Client: A tryptophan sits on a helix at the binding site of my target, the UPF0213 protein YsiG from Lactococcus lactis subsp. lactis.

The target is: MNQYFTYILQCSDKTLYCGYTTDLEKRLATHNSGKGAKYTKTRLPVKLLASVDFDNKNDAMSCEWWFKHKLVRKQKLSLIKNDLIKEKFIEYLELKQKKNIHLK

My starting minibinder is: MSKEEEDEKADEFEEELEEIVERIMFHDIGEELVNQIFDNYAKARDMLDDLADYKDVEKVFEIIAEYIEKGKELADIAIEEEEERLRRAQ

Structure prediction before any mutation:
């Protein structure tokens, strides 16, 4: 019923774009039609390298933020190749939860 | 507004949305407020993703700005409530 995605595209210049959507097929078509984000409009065509599905929008949006801001390129490519994005994001959330409990 | 100006404004809104997420990722915020913050985020993000489908982009940007501002207000409330809880726990 409810699927929320963090997705990663490879752009024509080999750079990565990370986004959030509820409809991967529609969003990929929007990007490749030149109607997507500014970043991808000048780097077409794009192709889907990976996606992670969640049952709630909060996790999908948080995963997008984490992927964009907490990882360097080498880590991003490794997680994509090994299909570990979701596992590492959940690990990050668990470590963050432990820090919050420790603070009291 | 030109297409270049629209793209720049959309990028600015995406950055503001990312800042909201960043603020709440570092705080222990109650589930109801987190849901409300992300509801406003999702509405703004959906409109940004579909920007090309709208006839009156300037009006759409006004609506997106309202969702973003509400998200920021809710985040401010949530963070202040967390800080108060931490002070009382001492």
């Amino acid at each position: 019923m409810n699927q929320y995605f963090t997705y990663i595209l490879q752009c024509s210049d080999k750079t990565l774009y990370c986004g959030y959507t509820t409809d991967l097929e529609k969003r990929l078509a929007t990007h490749n039609s030149g109607k997507g984000a500014k970043y991808t409009k000048t780097r077409l065509p794009v192709k889907l390298l990976a996606s992670v599905d969640f049952d709630n929008k909060n996790d999908a949006m948080s995963c997008e933020w984490w992927f964009k801001h907490k990882l360097v390129r080498k880590q991003k490519l490794s997680l994509i190749k090994n299909d570990l994005i979701k596992e590492k994001f959940i690990e990050y959330l668990e470590l963050k939860q432990k820090k919050n409990i420790h603070l009291k | 507004m030109s297409k270049e100006e629209e793209d720049e404004k959309a990028d600015e809104f995406e950055e503001e949305l990312e800042e909201i997420v960043e603020r709440i990722m570092f705080h222990d915020i109650g589930e109801e407020l987190v849901n409300q913050i992300f509801d406003n985020y999702a509405k703004a993000r959906d409109m940004l993703d579909d920007l090309a489908d709208y006839k009156d982009v300037e009006k759409v940007f006004e609506i997106i700005a309202e969702y973003i501002e509400k998200g920021k207000e809710l985040a401010d409330i949530a963070i202040e409530e967390e800080e108060e809880r931490l002070r009382r726990a001492q």

Consultant: That is the target's Trp65, which forms a nonpolar patch with Met61 in a site rich in lysines. Every structure and outcome here is computed rather than measured. Each step modifies the reference, meaning the best design so far.

Client: Take E8W/A42D. Binder Glu8 grazes target Lys38, and Ala42 rests against target Lys57. Does the binder attach better afterward?

Consultant: No, it is predicted to attach far less well. No reliable placement emerges, so there are no new contacts to read. Aspartate may fit poorly in alanine's small space, but either change could be responsible.

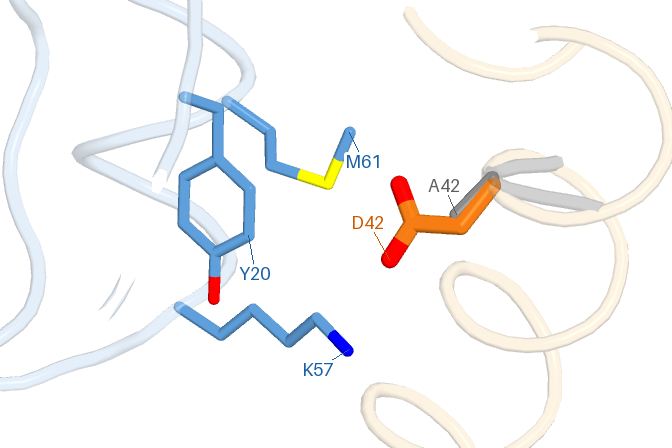
A42D near target Tyr20, Lys57 and Met61, with the old binder overlaid on the new pose, the old side chain gray, the new one orange and target residues blue. Here and below, any dashes link polar atoms that lie close in one sampled model; a bond that most other predictions lack is treated as absent in the text.

Client: Is E22T/A75V harmful or helpful? Binder Glu22 lies against target Trp65, while Ala75 has no lasting contact.

Consultant: Helpful, by a large predicted margin, and this becomes the reference. Thr22 both touches and hydrogen-bonds to Trp65, and binder Asp11 gains a salt bridge to target Lys38. A short, uncharged side chain plausibly suits the indole ring better. Val75 stays off the interface, though it could contribute indirectly.

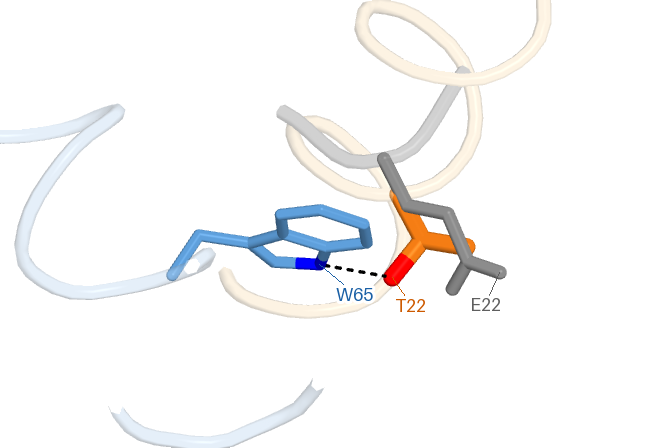
E22T beside target Trp65.

Client: Binder Arg45 touches target Tyr20 and pairs with Glu64, while binder Asp49 pairs with target Arg27. Should I expect R45Y/D49F to leave binding intact, or change it?

Consultant: Leave it intact, by prediction, so the reference stays. Tyr45 hydrogen-bonds to Glu64 and the Tyr20 backbone. Phe49 lies against target Arg27, Thr30, His31, Gly36 and Ala37, and binder Asp46 takes over the Arg27 salt bridge. The new contacts seem to offset the lost ones.

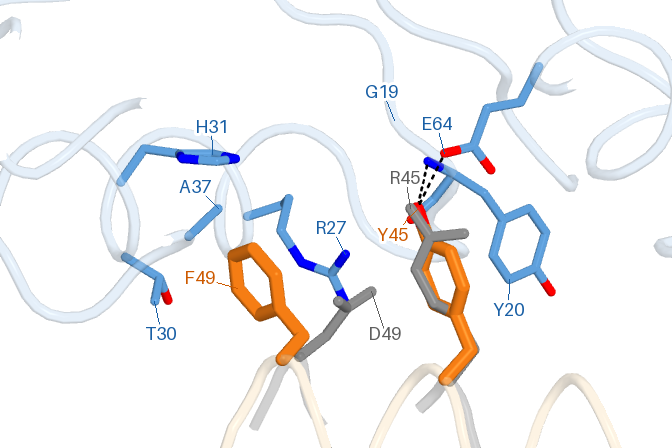
R45Y/D49F among target Tyr20, Arg27, His31 and Glu64.

Client: Is E18D/T22S/E31S bad news for binding? Binder Glu18 pairs with target Lys68, Thr22 bonds to target Trp65, and Glu31 has no regular partner.

Consultant: No, the prediction is neither good nor bad. Asp18 keeps the salt bridge and bonds to target His69, while Ser22 still bonds to Trp65. The smaller residues apparently preserve the useful chemistry.

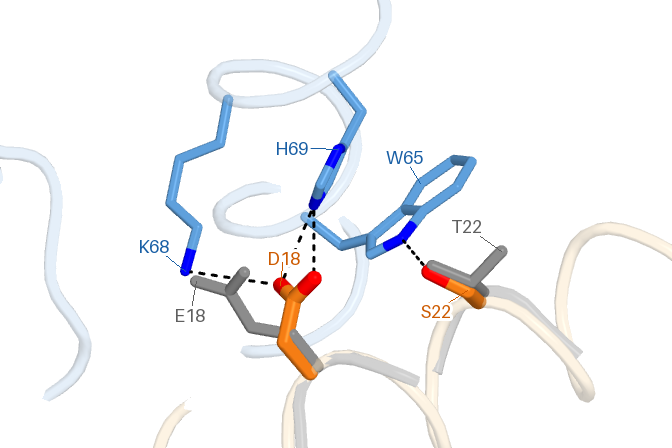
E18D/T22S near target Trp65, Lys68 and His69.

Client: Does the binder attach better after D28N/R45Y/D49F? Its loop residue Asp28 touches target Asn100, and Arg45 and Asp49 pair with target Glu64 and Arg27.

Consultant: No, it is expected to attach about as before. Both rings repeat their earlier contacts, and Asn28 only brushes the target's C-terminal stretch, suggesting that this loop position matters little.

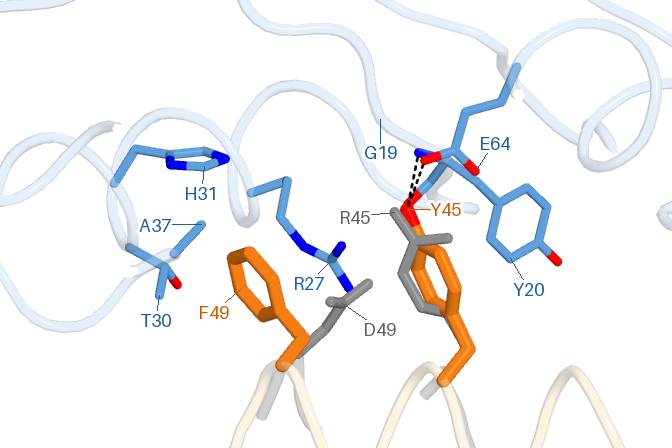
R45Y/D49F facing target Tyr20, Arg27, Thr30 and Glu64.

Client: Binder Phe26 leans on target Trp65, and His27 grazes target Lys96. Is F26I/H27W harmful or helpful?

Consultant: Neither; it is modelled as roughly neutral. Neither new residue holds a contact, so the Phe26 ring looks dispensable, perhaps because other binder residues already cover Trp65.

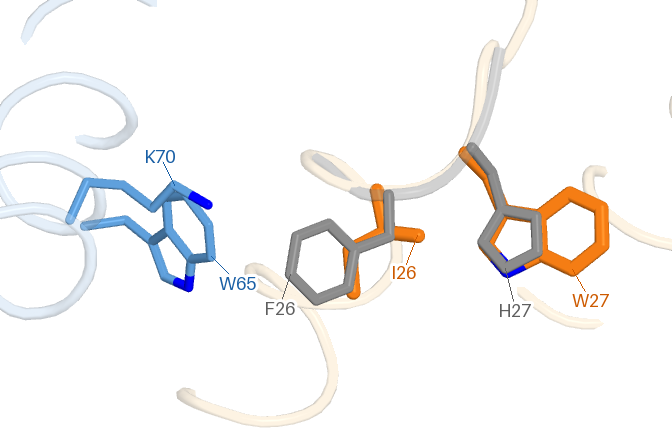
F26I/H27W near target Trp65 and Lys70.

Client: Binder Glu18 pairs with target Lys68, and Val21 touches target Trp65. Should E18H/V21H leave binding intact, or change it?

Consultant: Change it, much for the worse, in the prediction. His18 bonds to target His69 but loses the salt bridge, and His21 meets target Met61 and Trp65. The lost charge, a polar ring on a nonpolar patch, or both may explain it.

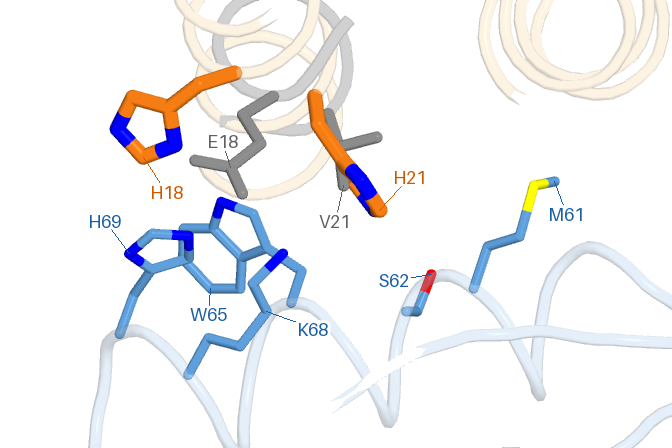
E18H/V21H against target Met61, Trp65, Lys68 and His69.

Client: Is R45Q/D49F bad news? It replaces the binder's salt-bridge partners for target Glu64 and Arg27.

Consultant: Yes, very bad news for predicted binding. Phe49 sits much as in earlier steps, but Gln45 hardly reaches target Tyr20 and Glu64. Since R45Y/D49F is neutral, this points to glutamine, which offers neither arginine's charge nor tyrosine's broad ring.

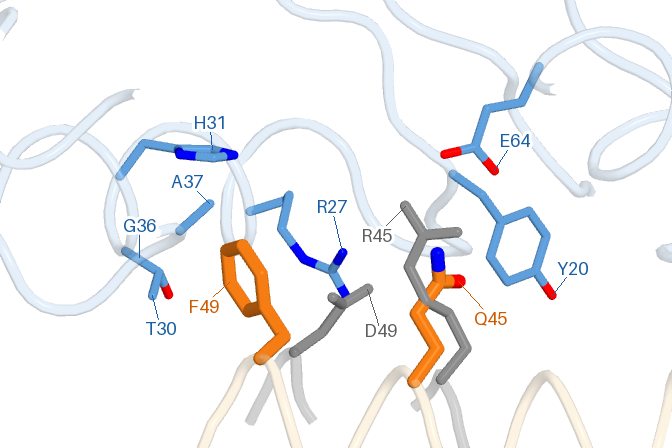
R45Q/D49F among target Tyr20, Arg27, His31 and Glu64.

Client: Binder Asn35 hydrogen-bonds to target Asn58, and Ala42 nestles against target Lys57 and Met61. Does N35Q/A42I make the binder attach better?

Consultant: No, it is predicted to attach far less well, with no dependable docked arrangement. Both steps that enlarge Ala42 end this way, which suggests crowding, although each includes another change.

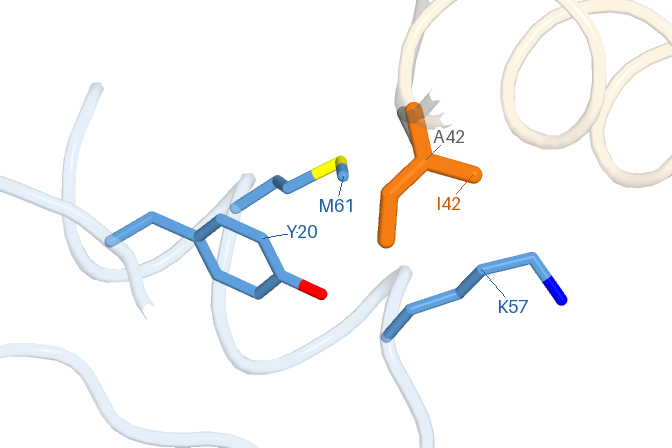
A42I near target Tyr20, Lys57 and Met61.

Client: Is A10T/R45Y/D49F harmful or helpful? Binder Ala10 has no stable contact, while Arg45 and Asp49 still pair with target Glu64 and Arg27.

Consultant: Slightly helpful, as computed, and all three changes enter the reference. Tyr45 and Phe49 make their familiar contacts, and Thr10 makes none. Only A10T separates this from the neutral R45Y/D49F step, so the contacts do not explain the small gain.

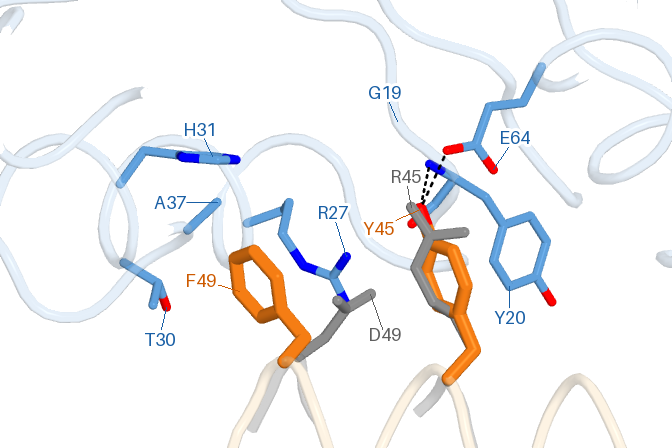
R45Y/D49F beside target Tyr20, Arg27, Ala37 and Glu64.

Client: Binder Phe26 touches target Trp65, Asp28 now pairs with target Lys104, and Tyr45 bonds to target Tyr20 and Glu64. Should I expect F26N/D28N/Y45R to alter binding?

Consultant: Expect it to stay intact. Asn26 skims Trp65, and Asn28 touches target Asn100. Arg45 regains its Glu64 salt bridge, though close to the target's positive Lys68. Arginine and tyrosine seem to be comparable ways of engaging this spot.

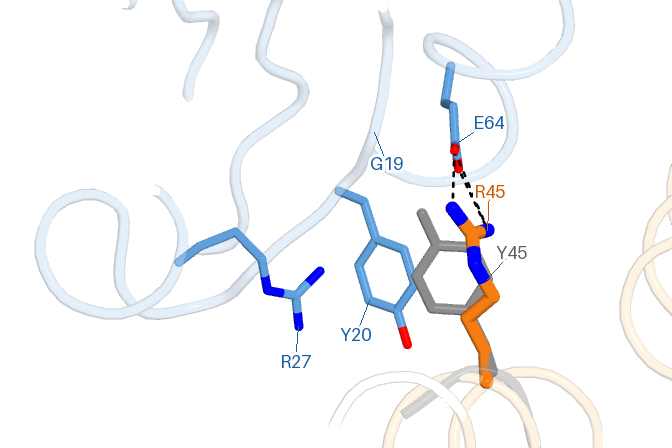
Y45R near target Tyr20, Arg27 and Glu64.

Client: Is E18D/V21M bad news? Binder Glu18 contacts target Lys68 and His69, and Val21 touches target Trp65.

Consultant: No, it is predicted to be slightly good news, and this becomes the reference. Asp18 hydrogen-bonds to His69 without the Lys68 salt bridge, while Met21 reaches target Met61 as well as Trp65. Fuller nonpolar coverage is a plausible cause, but the two changes are not separated.

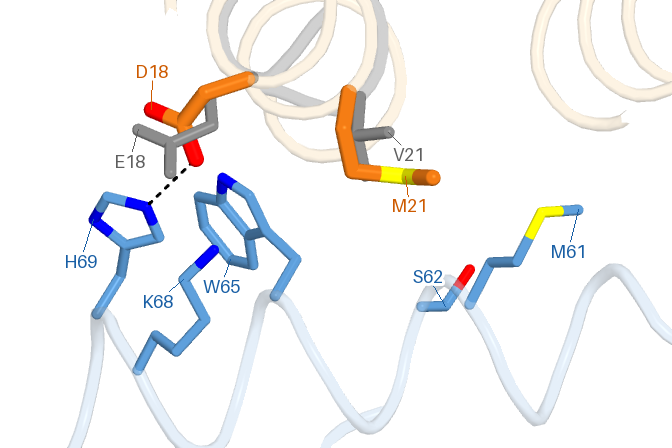
E18D/V21M against target Met61, Trp65, Lys68 and His69.

Client: Binder Asp53 pairs with target Lys26, and Glu83 has no settled contact. Does the binder attach better with D53S/E83R?

Consultant: No, modelled attachment is about as before. Neither new residue engages the target, so the Lys26 salt bridge appears to add little.

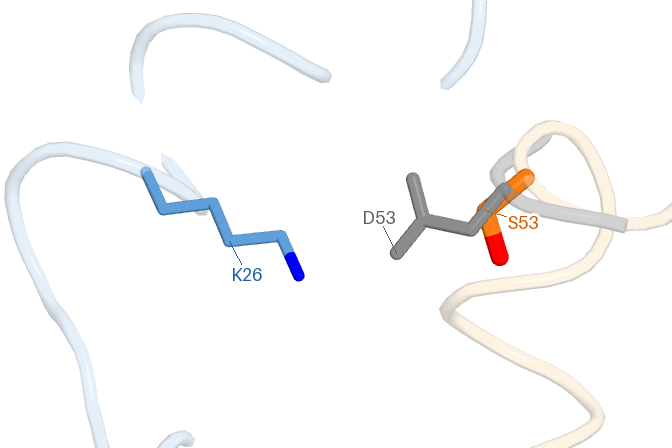
D53S near target Lys26.

Client: Is F26N/D50N/D53S harmful or helpful? The old binder residues meet target Trp65, Arg27 and Lys26, respectively.

Consultant: Neither; the prediction is roughly neutral. Asn26 only grazes Trp65, and the salt bridges from positions 50 and 53 disappear. Water competes for exposed charges, which may make such pairs cheap to lose.

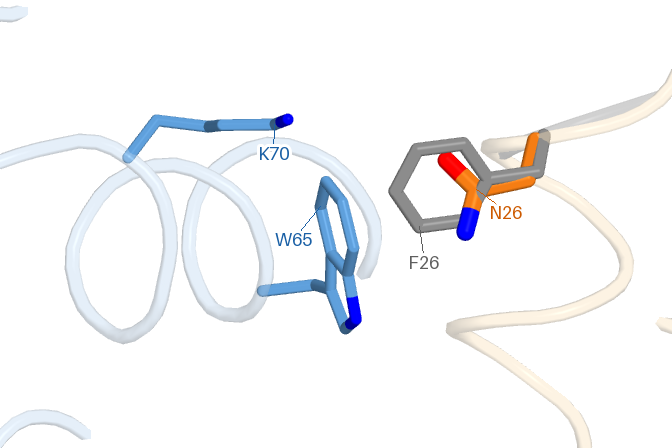
F26N near target Trp65 and Lys70.

Client: Binder Tyr45 bonds to target Tyr20 and Glu64, while binder Glu83 is off the interface. Should Y45R/E83K leave binding intact, or change it?

Consultant: Leave it intact, as modelled. Arg45 pairs with Glu64, probably compensating for tyrosine's contacts, and Lys83 finds no partner.

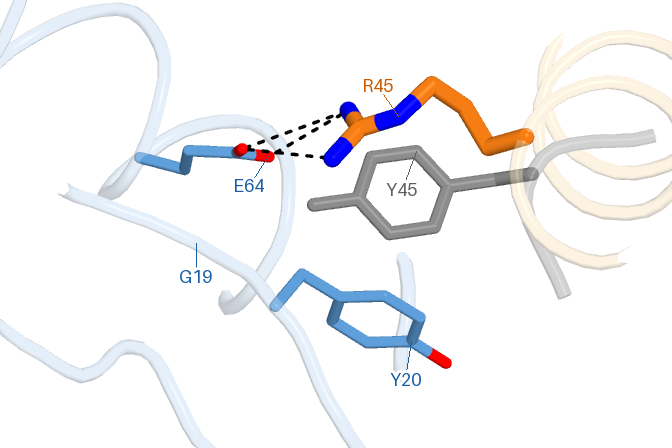
Y45R beside target Gly19, Tyr20 and Glu64.

Client: Which design comes out best overall?

Consultant: The one carrying A10T/E18D/V21M/E22T/R45Y/D49F/A75V. It is predicted to bind far better than the start, with a confidently modelled interface.

Its sequence is: MSKEEEDEKTDEFEEELDEIMTRIMFHDIGEELVNQIFDNYAKAYDMLFDLADYKDVEKVFEIIAEYIEKGKELVDIAIEEEEERLRRAQ

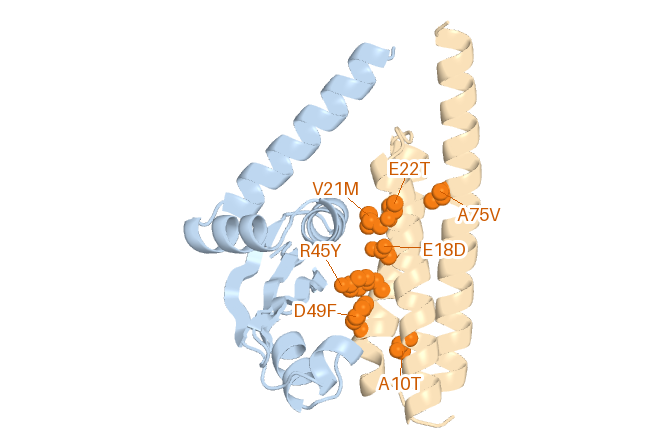
The whole final complex, with the target pale blue, the binder pale orange and side chains that differ from the start as orange spheres.

Client: So what does this target want from a binder?

Consultant: The predictions favor nonpolar cover for target Trp65 and Met61, supplied by binder Met21, Met25, Phe38 and Tyr41. They also favor a small hydroxyl residue at binder position 22, although that large gain arrives together with A75V. Position 45 suits tyrosine or arginine facing target Glu64, and position 18 accepts either acid. Binder Phe26, Asp28, Asp50 and Asp53 look replaceable.

The predictions argue against glutamine at binder position 45, histidines at 18 and 21 together and, less certainly, anything larger than alanine at 42.